Designing a nanobody against a Woesebacteria four helix bundle protein

A proline set within a helix, with mostly nonpolar neighbors, marks the site on this target, a four helix bundle protein from Candidatus Woesebacteria. The binder is a nanobody of 126 residues.

Target sequence: MSSSFGGIPRSLERGGCHKITKKFPKDELYGVISQLRRASSSVPANIVEGFYRHSTKELINFLFNARGSTGEVIYFLLLSKDLGYIDQERYIKMREKCELLAMSINALINSLNKK

Starting nanobody: QVQLVESGGGPVEAGGSLRLSCAASGRTSDIFAMAWFRQAPGKEREFLSVLAWEGGSTSIADSVKGRFTMSRDPAKITVYLQMNGLKPEDTAVYYCAAVSVSNLGSFLSGDDGLDWGQGTQVTVSS

A model of the two together, with the target as the first chain:
């Protein structure tokens, strides 16, 4: 059953960290680039899929998966900064966005458990 | 896009209270969460609180737990930040942010992920 959210967001079509990784070295195509793109795309994908499920318990499980993928994004962003692919300012900006998303997911899970 | 307008800031004496408001307009139908941040001069933006729109549950940063609470008006797309026991170190520009489902890809791209308000100044005098 659908929620208050509309259809699949247009941002999922352009997905994840594709823009930021375009300037990474080609040697990382199957390394950091692949991992960052996969993890960042998994976050919204799990949130959307959870909302198409039929039970609150299933939705919560997909939200846990989205939280885990958010943690992976944070890790690969840190690695990208340490390897010099993104600077400190960009890393902090993106990490803040990921941390807010993780906190938002946690707040939603709490809402679903109490109601 | 979502437009956010903060209000309720201003000067206040130490120990005092303020209530900030953030009203959302525009494309608000898929708002996932709304949040409060602050930024003091020369410092990084600091997370304060987030509210999940569905169900209204909140999470508060440890630095302000016990003093700040976040709430919403279910009849409007509006959130509040109640700030009690204000200290001079709470002096900052306070920002509202929205996370929508349509922005999740942009959110993680690093350029235009969040919708932000213009901010409201809080100045706490000793």
């Amino acid at each position: 059953m659908s929620s208050s959210f509309g259809g699949i967001p247009r941002s999922l079509e352009r997905g994840g960290c594709h823009k930021i990784t375009k300037k990474f070295p080609k040697d990382e195509l199957y390394g950091v680039i692949s991992q960052l793109r996969r993890a960042s795309s998994s976050v919204p994908a799990n949130i959307v899929e959870g909302f198409y499920r039929h039970s609150t318990k299933e939705l919560i499980n997909f939200l846990f998966n989205a939280r885990g993928s958010t943690g992976e994004v944070i890790y690969f962003l840190l690695l990208s900064k340490d390897l010099g692919y993104i600077d400190q300012e960009r890393y902090i900006k993106m990490r803040e966005k990921c941390e807010l998303l993780a906190m938002s997911i946690n707040a939603l899970i709490n809402s679903l458990n109490k109601k | 896009q979502v437009q956010l307008v903060e209000s309720g800031g201003g000067p206040v004496e130490a120990g005092g209270s303020l209530r900030l408001s953030c009203a959302a307009s525009g494309r608000t139908s898929d708002i996932f969460a709304m949040a409060w941040f602050r930024q003091a001069p020369g410092k990084e933006r600091e997370f304060l609180s987030v509210l999940a729109w569905e169900g209204g549950s909140t999470s508060i940063a440890d630095s302000v737990k016990g003093r700040f609470t976040m709430s919403r008006d279910p009849a409007k797309i509006t959130v509040y930040l109640q700030m009690n026991g204000l200290k001079p170190e709470d002096t900052a520009v306070y920002y509202c942010a929205a996370v929508s489902v349509s922005n999740l890809g942009s959110f993680l791209s690093g350029d235009d992920g969040l919708d932000w308000g213009q901010g409201t100044q809080v100045t706490v005098s000793s």

Every structure and binding outcome here is computed, and none is measured. Numbering runs sequentially along each chain, without an antibody scheme. Residues belong to the nanobody unless marked as the target's. Each design is made from the best so far, the parent sequence, and compared with it.

At the start, CDR1, CDR2 and part of the framework lie along target residues L100 to S111. CDR3 places L104 against the proline, target P44, and L108 against target S40 and V43.

1. Introduced together, G56Q, G105S and F107M have little predicted effect on binding. Position 56 still only grazes target S111, while S105 gains contact with target L12 and G15. M107 keeps the phenylalanine's contact with target K97 but loses target C98 and L101. Gains and losses may cancel, and the parent sequence stays.

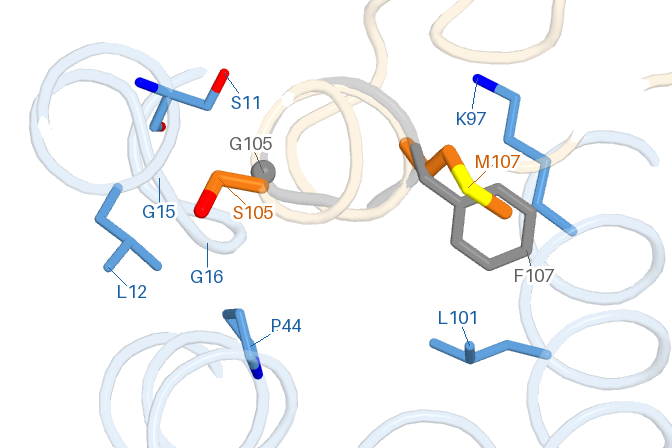
G105S and F107M near target L12, G15, K97 and L101, with old side chains gray, new ones orange and target residues blue. Throughout, dashed lines are the polar contacts of just the one model drawn; the text follows the consensus of the predictions, so the two can differ.

2. The S102N, F107E, D111Q mutant is predicted to bind less avidly than the parent sequence, and is dropped. Beforehand, S102 hydrogen-bonds through backbone with target S11, F107 rests on target K97, C98 and L101, and D111 forms a salt bridge with target K19. The mutant cannot be placed reliably. Losing the ring or the charge pair could hurt, but their effects are not separated.

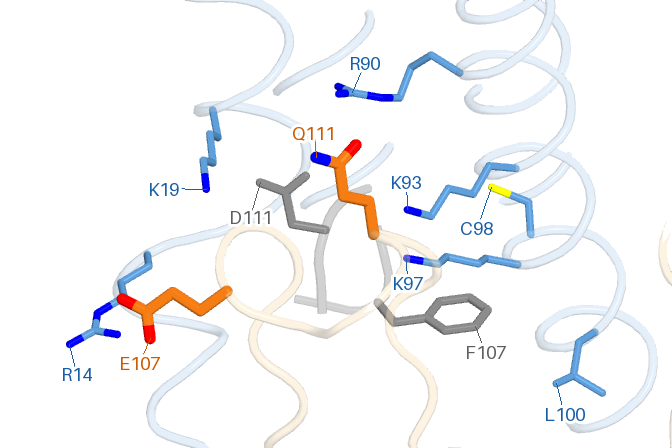
D111Q and F107E, laid onto the parent's pose, near target K19, K97 and C98.

3. A33F likely favors complex formation, according to the prediction. In CDR1, alanine touches only target S104, whereas phenylalanine also reaches target L100. The ring plausibly covers nonpolar helix surface that a methyl group leaves open. Among other adjustments, F32 gains target I47 and F37 loses target L100. A33F is carried forward.

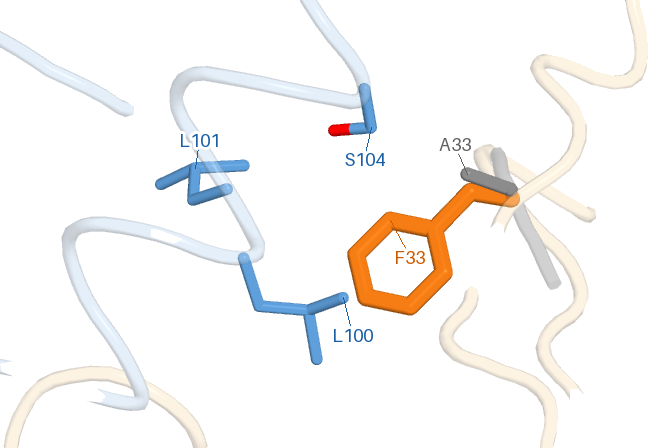
A33F beside target L100, L101 and S104.

4. For S109M, the computed call is no appreciable difference. This CDR3 position trades a main-chain hydrogen bond with target G16 for packing against target S40, and the nanobody shifts. The exchange appears roughly even, and the parent sequence is kept.

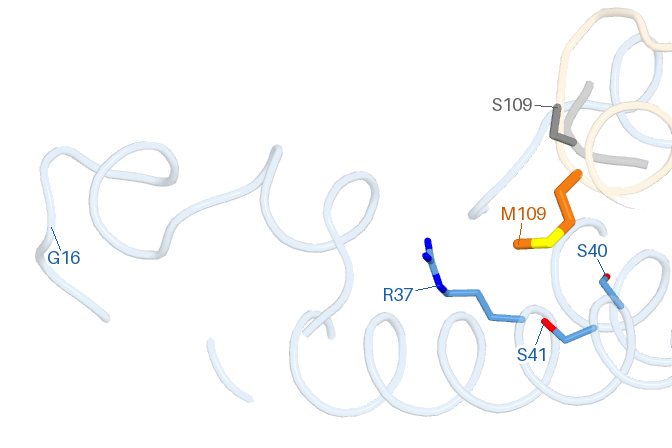
S109M with target G16, R37, S40 and S41.

5. Given E54D, the variant is expected to fall far short of the parent sequence in binding. E54, in CDR2, lies against target L108, and with aspartate no dependable arrangement emerges. Since the charge is unchanged, the missing methylene may matter for reach or loop shape. Glutamate stays.

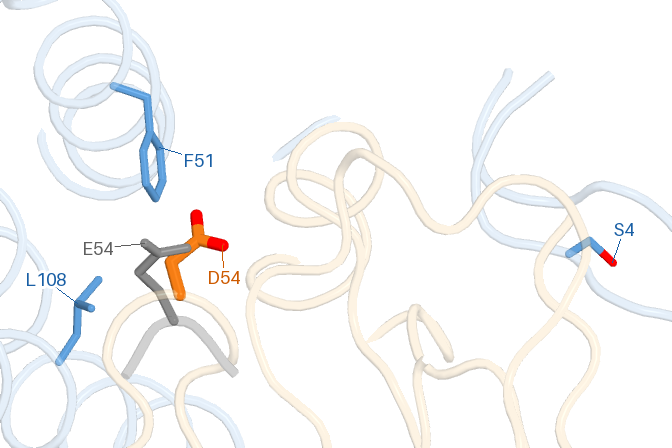
E54D with target S4, F51 and L108.

6. When introduced into this binder, D30I, F32S and S57D severely impair predicted binding. In the parent sequence, D30 touches target F5, S57 meets target A107 and S111, and F32 nestles among target I47, F51, L101, I105 and L108. The new complex is too uncertain to describe. Stripping the ring from that hydrophobic cluster is a plausible cause, though any of the three could contribute, and none is kept.

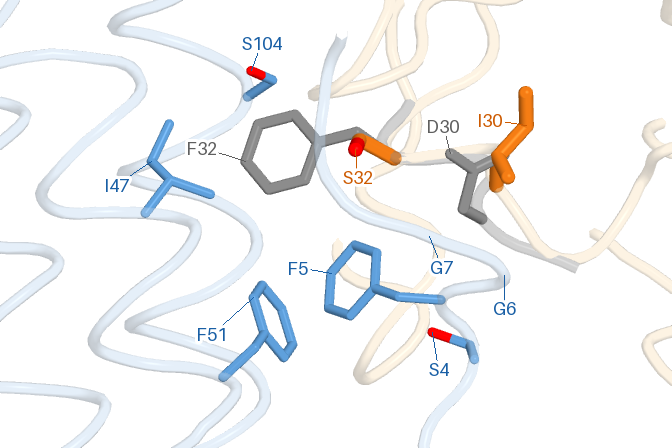
F32S and D30I, laid onto the parent's pose, near target F5, I47 and F51.

7. The S102K mutant is expected to bind less avidly than the parent sequence, and is set aside. Both serine and lysine at this CDR3 position touch target P9, so the contacts do not explain the loss.

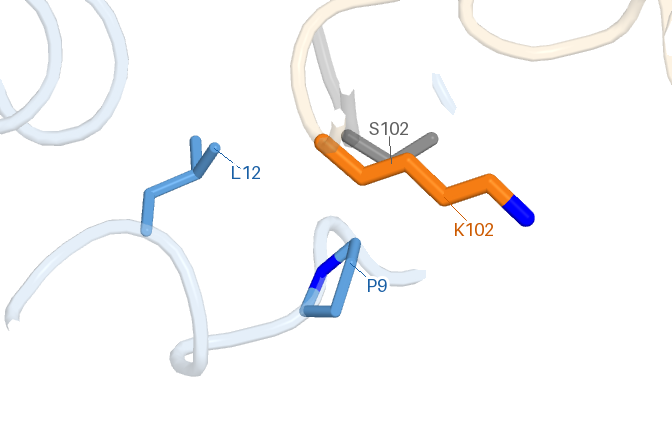
S102K beside target P9 and L12.

8. L114Y is predicted to strongly favor complex formation. In the parent sequence, this leucine late in CDR3 no longer holds a consistent target contact. Tyrosine settles against target L100, and S109 gains a main-chain hydrogen bond with target I20. The broad ring may help seat the loop against the helix. L114Y joins the parent sequence.

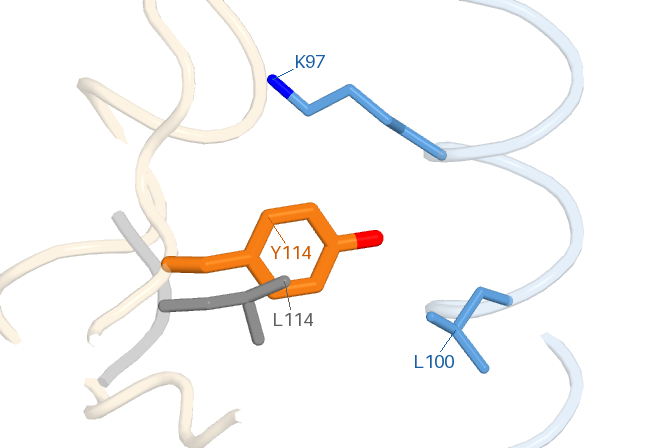
L114Y beside target K97 and L100.

9. For F33S, the computed call is much worse. Serine hydrogen-bonds to target S104 but gives up target L100, while the nanobody's L108 loses target V43 and L101. Together with the earlier alanine, this suggests that nonpolar coverage is worth more here than a small side chain's hydrogen bond. F33 stays.

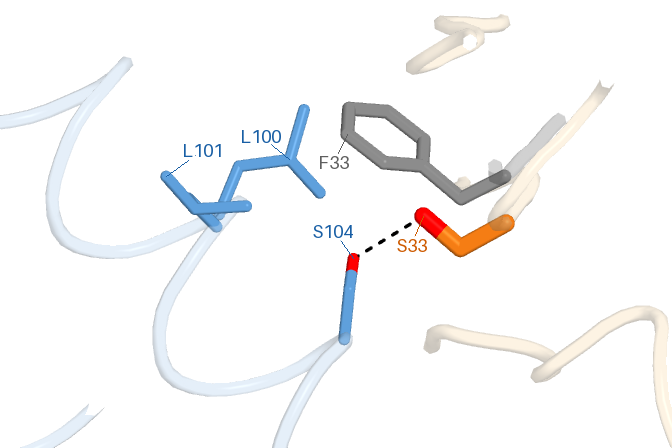
F33S beside target L100, L101 and S104.

10. Given F107D, binding is expected to fall well below that of the parent sequence. F107, in CDR3, leans on target K97 and shares a backbone hydrogen bond with it, whereas the aspartate variant finds no convincing placement. An acid might seem a natural partner for lysine, but lysine also offers a long hydrocarbon stem. Packing on that stem would fit both the tolerance of methionine in design 1 and the setback with glutamate in design 2. F107 is retained.

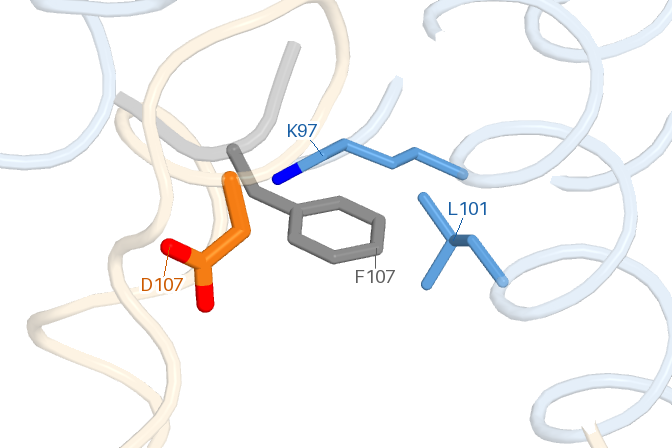
F107D beside target K97 and L101.

11. Introduced together, F32K, F33W and D111G greatly impair modelled binding. The nanobody sits differently: K32 leaves the hydrophobic cluster for a salt bridge with target E99, and W33 meets target M103 instead of target L100 and S104. G111 loses the aspartate's links to target K19 and K97. The new charge pair apparently cannot repay these combined losses, and the design is discarded.

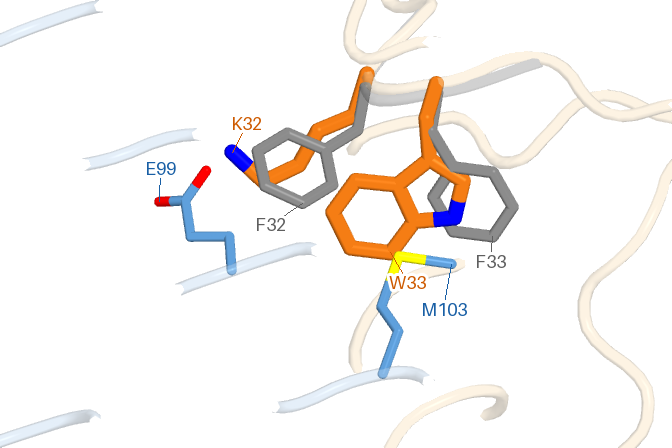
F32K and F33W near target E99 and M103, with the parent laid onto the new pose.

12. The L108I mutant is predicted to bind about as well as the parent sequence. Isoleucine keeps target V43 and exchanges target S40 and L101 for target V73 and C98. This hydrophobic region seems to accept either branching pattern, and leucine stays.

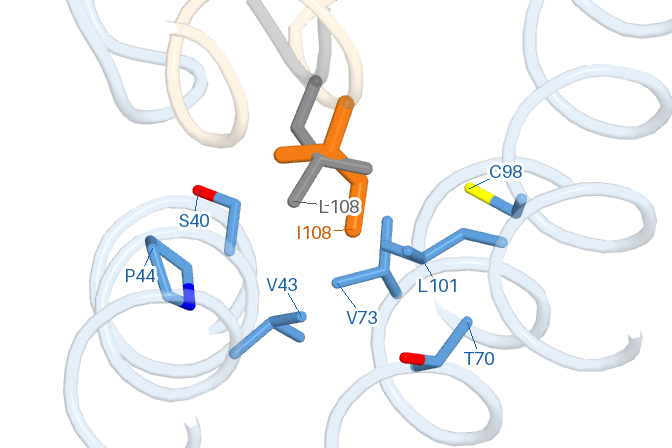
L108I among target S40, V43, V73, C98 and L101.

13. S57A, S106Y and S109M together are predicted to favor complex formation. Position 57 still touches target A107, and position 106 still just brushes target K97. M109 trades a main-chain hydrogen bond with target I20 for packing among target L36, S40 and M94. The pose shifts, bringing F33 onto target L101 and E54 onto target F51, while D111 loses its salt bridge with target K19. Added nonpolar contact may explain the gain, but S109M alone is neutral in design 4, so it cannot take sole credit. All three are carried forward.

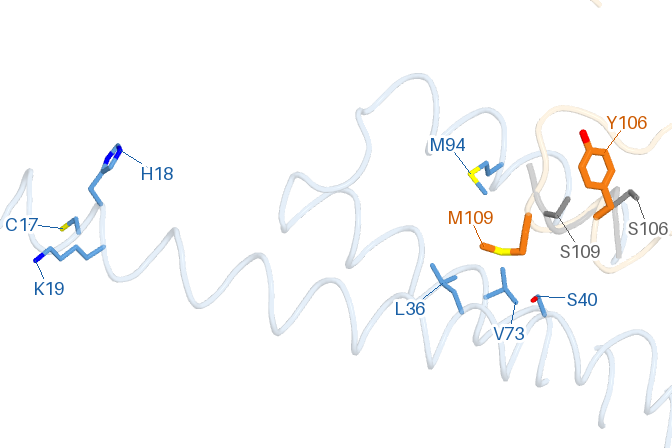
S109M and S106Y with target K19, L36, S40 and M94.

14. For Y114W, the computed call is much worse. Tyrosine now rests against target K97, while tryptophan contacts target L100 instead. Tyrosine also touches target L100 in design 8, so that contact alone does not explain the loss. The larger ring or the missing hydroxyl may be responsible. Y114 stays.

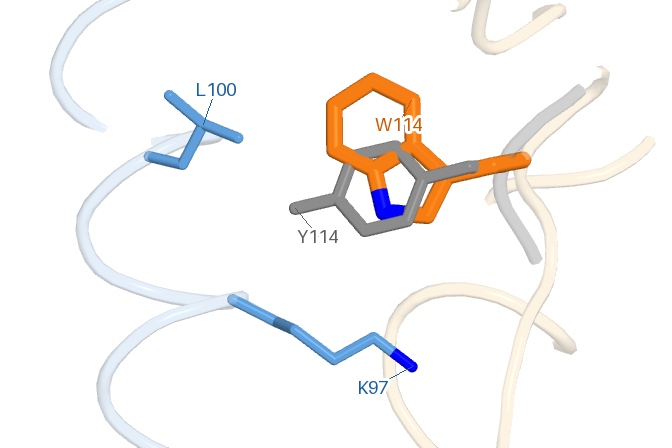
Y114W beside target K97 and L100.

15. Given A57S, M109S and Y114L, the variant is expected to bind far more weakly than the parent sequence. All three restore starting residues, and the pose shifts. S57 adds contact with target S111, S109 leaves target L36, S40 and M94 for a main-chain hydrogen bond with target G16, and L114 loses hold of target K97. D111 regains its salt bridge with target K19, apparently without making up for the lost packing. The reversions are not kept.

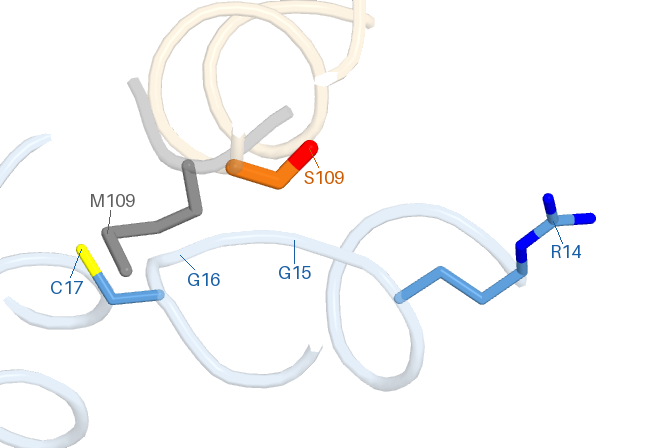
M109S near target R14, G15, G16 and C17, with the parent laid onto the new pose.

16. When introduced into CDR3, L104Y, G105K and L108A sharply impair predicted binding. In the parent sequence, L104 covers target P44 and L101, G105 skims target S40 and P44, and L108 fits among target S40, V43, C98 and L101. The variant yields no trustworthy complex. Crowding near the proline or a gap left by alanine could each contribute, and the parent sequence stands.

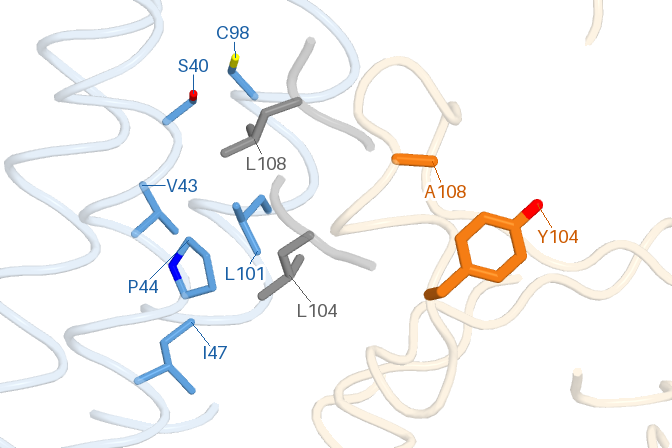
L108A and L104Y, laid onto the parent's pose, near target V43, P44, C98 and L101.

The best overall is design 13, which carries A33F, S57A, S106Y, S109M and L114Y. It is predicted to bind far better than the starting nanobody, and its interface is modelled with confidence.

Final nanobody: QVQLVESGGGPVEAGGSLRLSCAASGRTSDIFFMAWFRQAPGKEREFLSVLAWEGGATSIADSVKGRFTMSRDPAKITVYLQMNGLKPEDTAVYYCAAVSVSNLGYFLMGDDGYDWGQGTQVTVSS

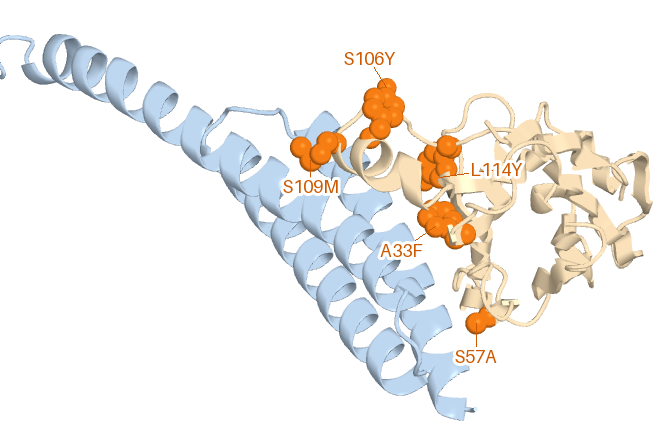
The final complex, with the target pale blue, the nanobody pale orange and the side chains that differ from the start as orange spheres.

The predictions favor broad nonpolar coverage of this target's helices. In CDR1, that means phenylalanine at 32, among target I47, F51, L101, I105 and L108, and at 33, over target L100, L101 and S104. In CDR3, it means leucine at 104 against target P44, leucine or isoleucine at 108, and F107 and Y114 against target K97. Methionine at 109 reaches target L36 and M94, though a gain appears only in combination. In CDR2, glutamate is preferred to aspartate at 54.

The predictions disfavor small residues at 33, an acid at 107, lysine at 102, and leucine or tryptophan at 114. Polar replacements at 32 also fare poorly, though they are tested only alongside other substitutions. Where a design gives up hydrophobic packing and gains a hydrogen bond or salt bridge, predicted binding tends to fall.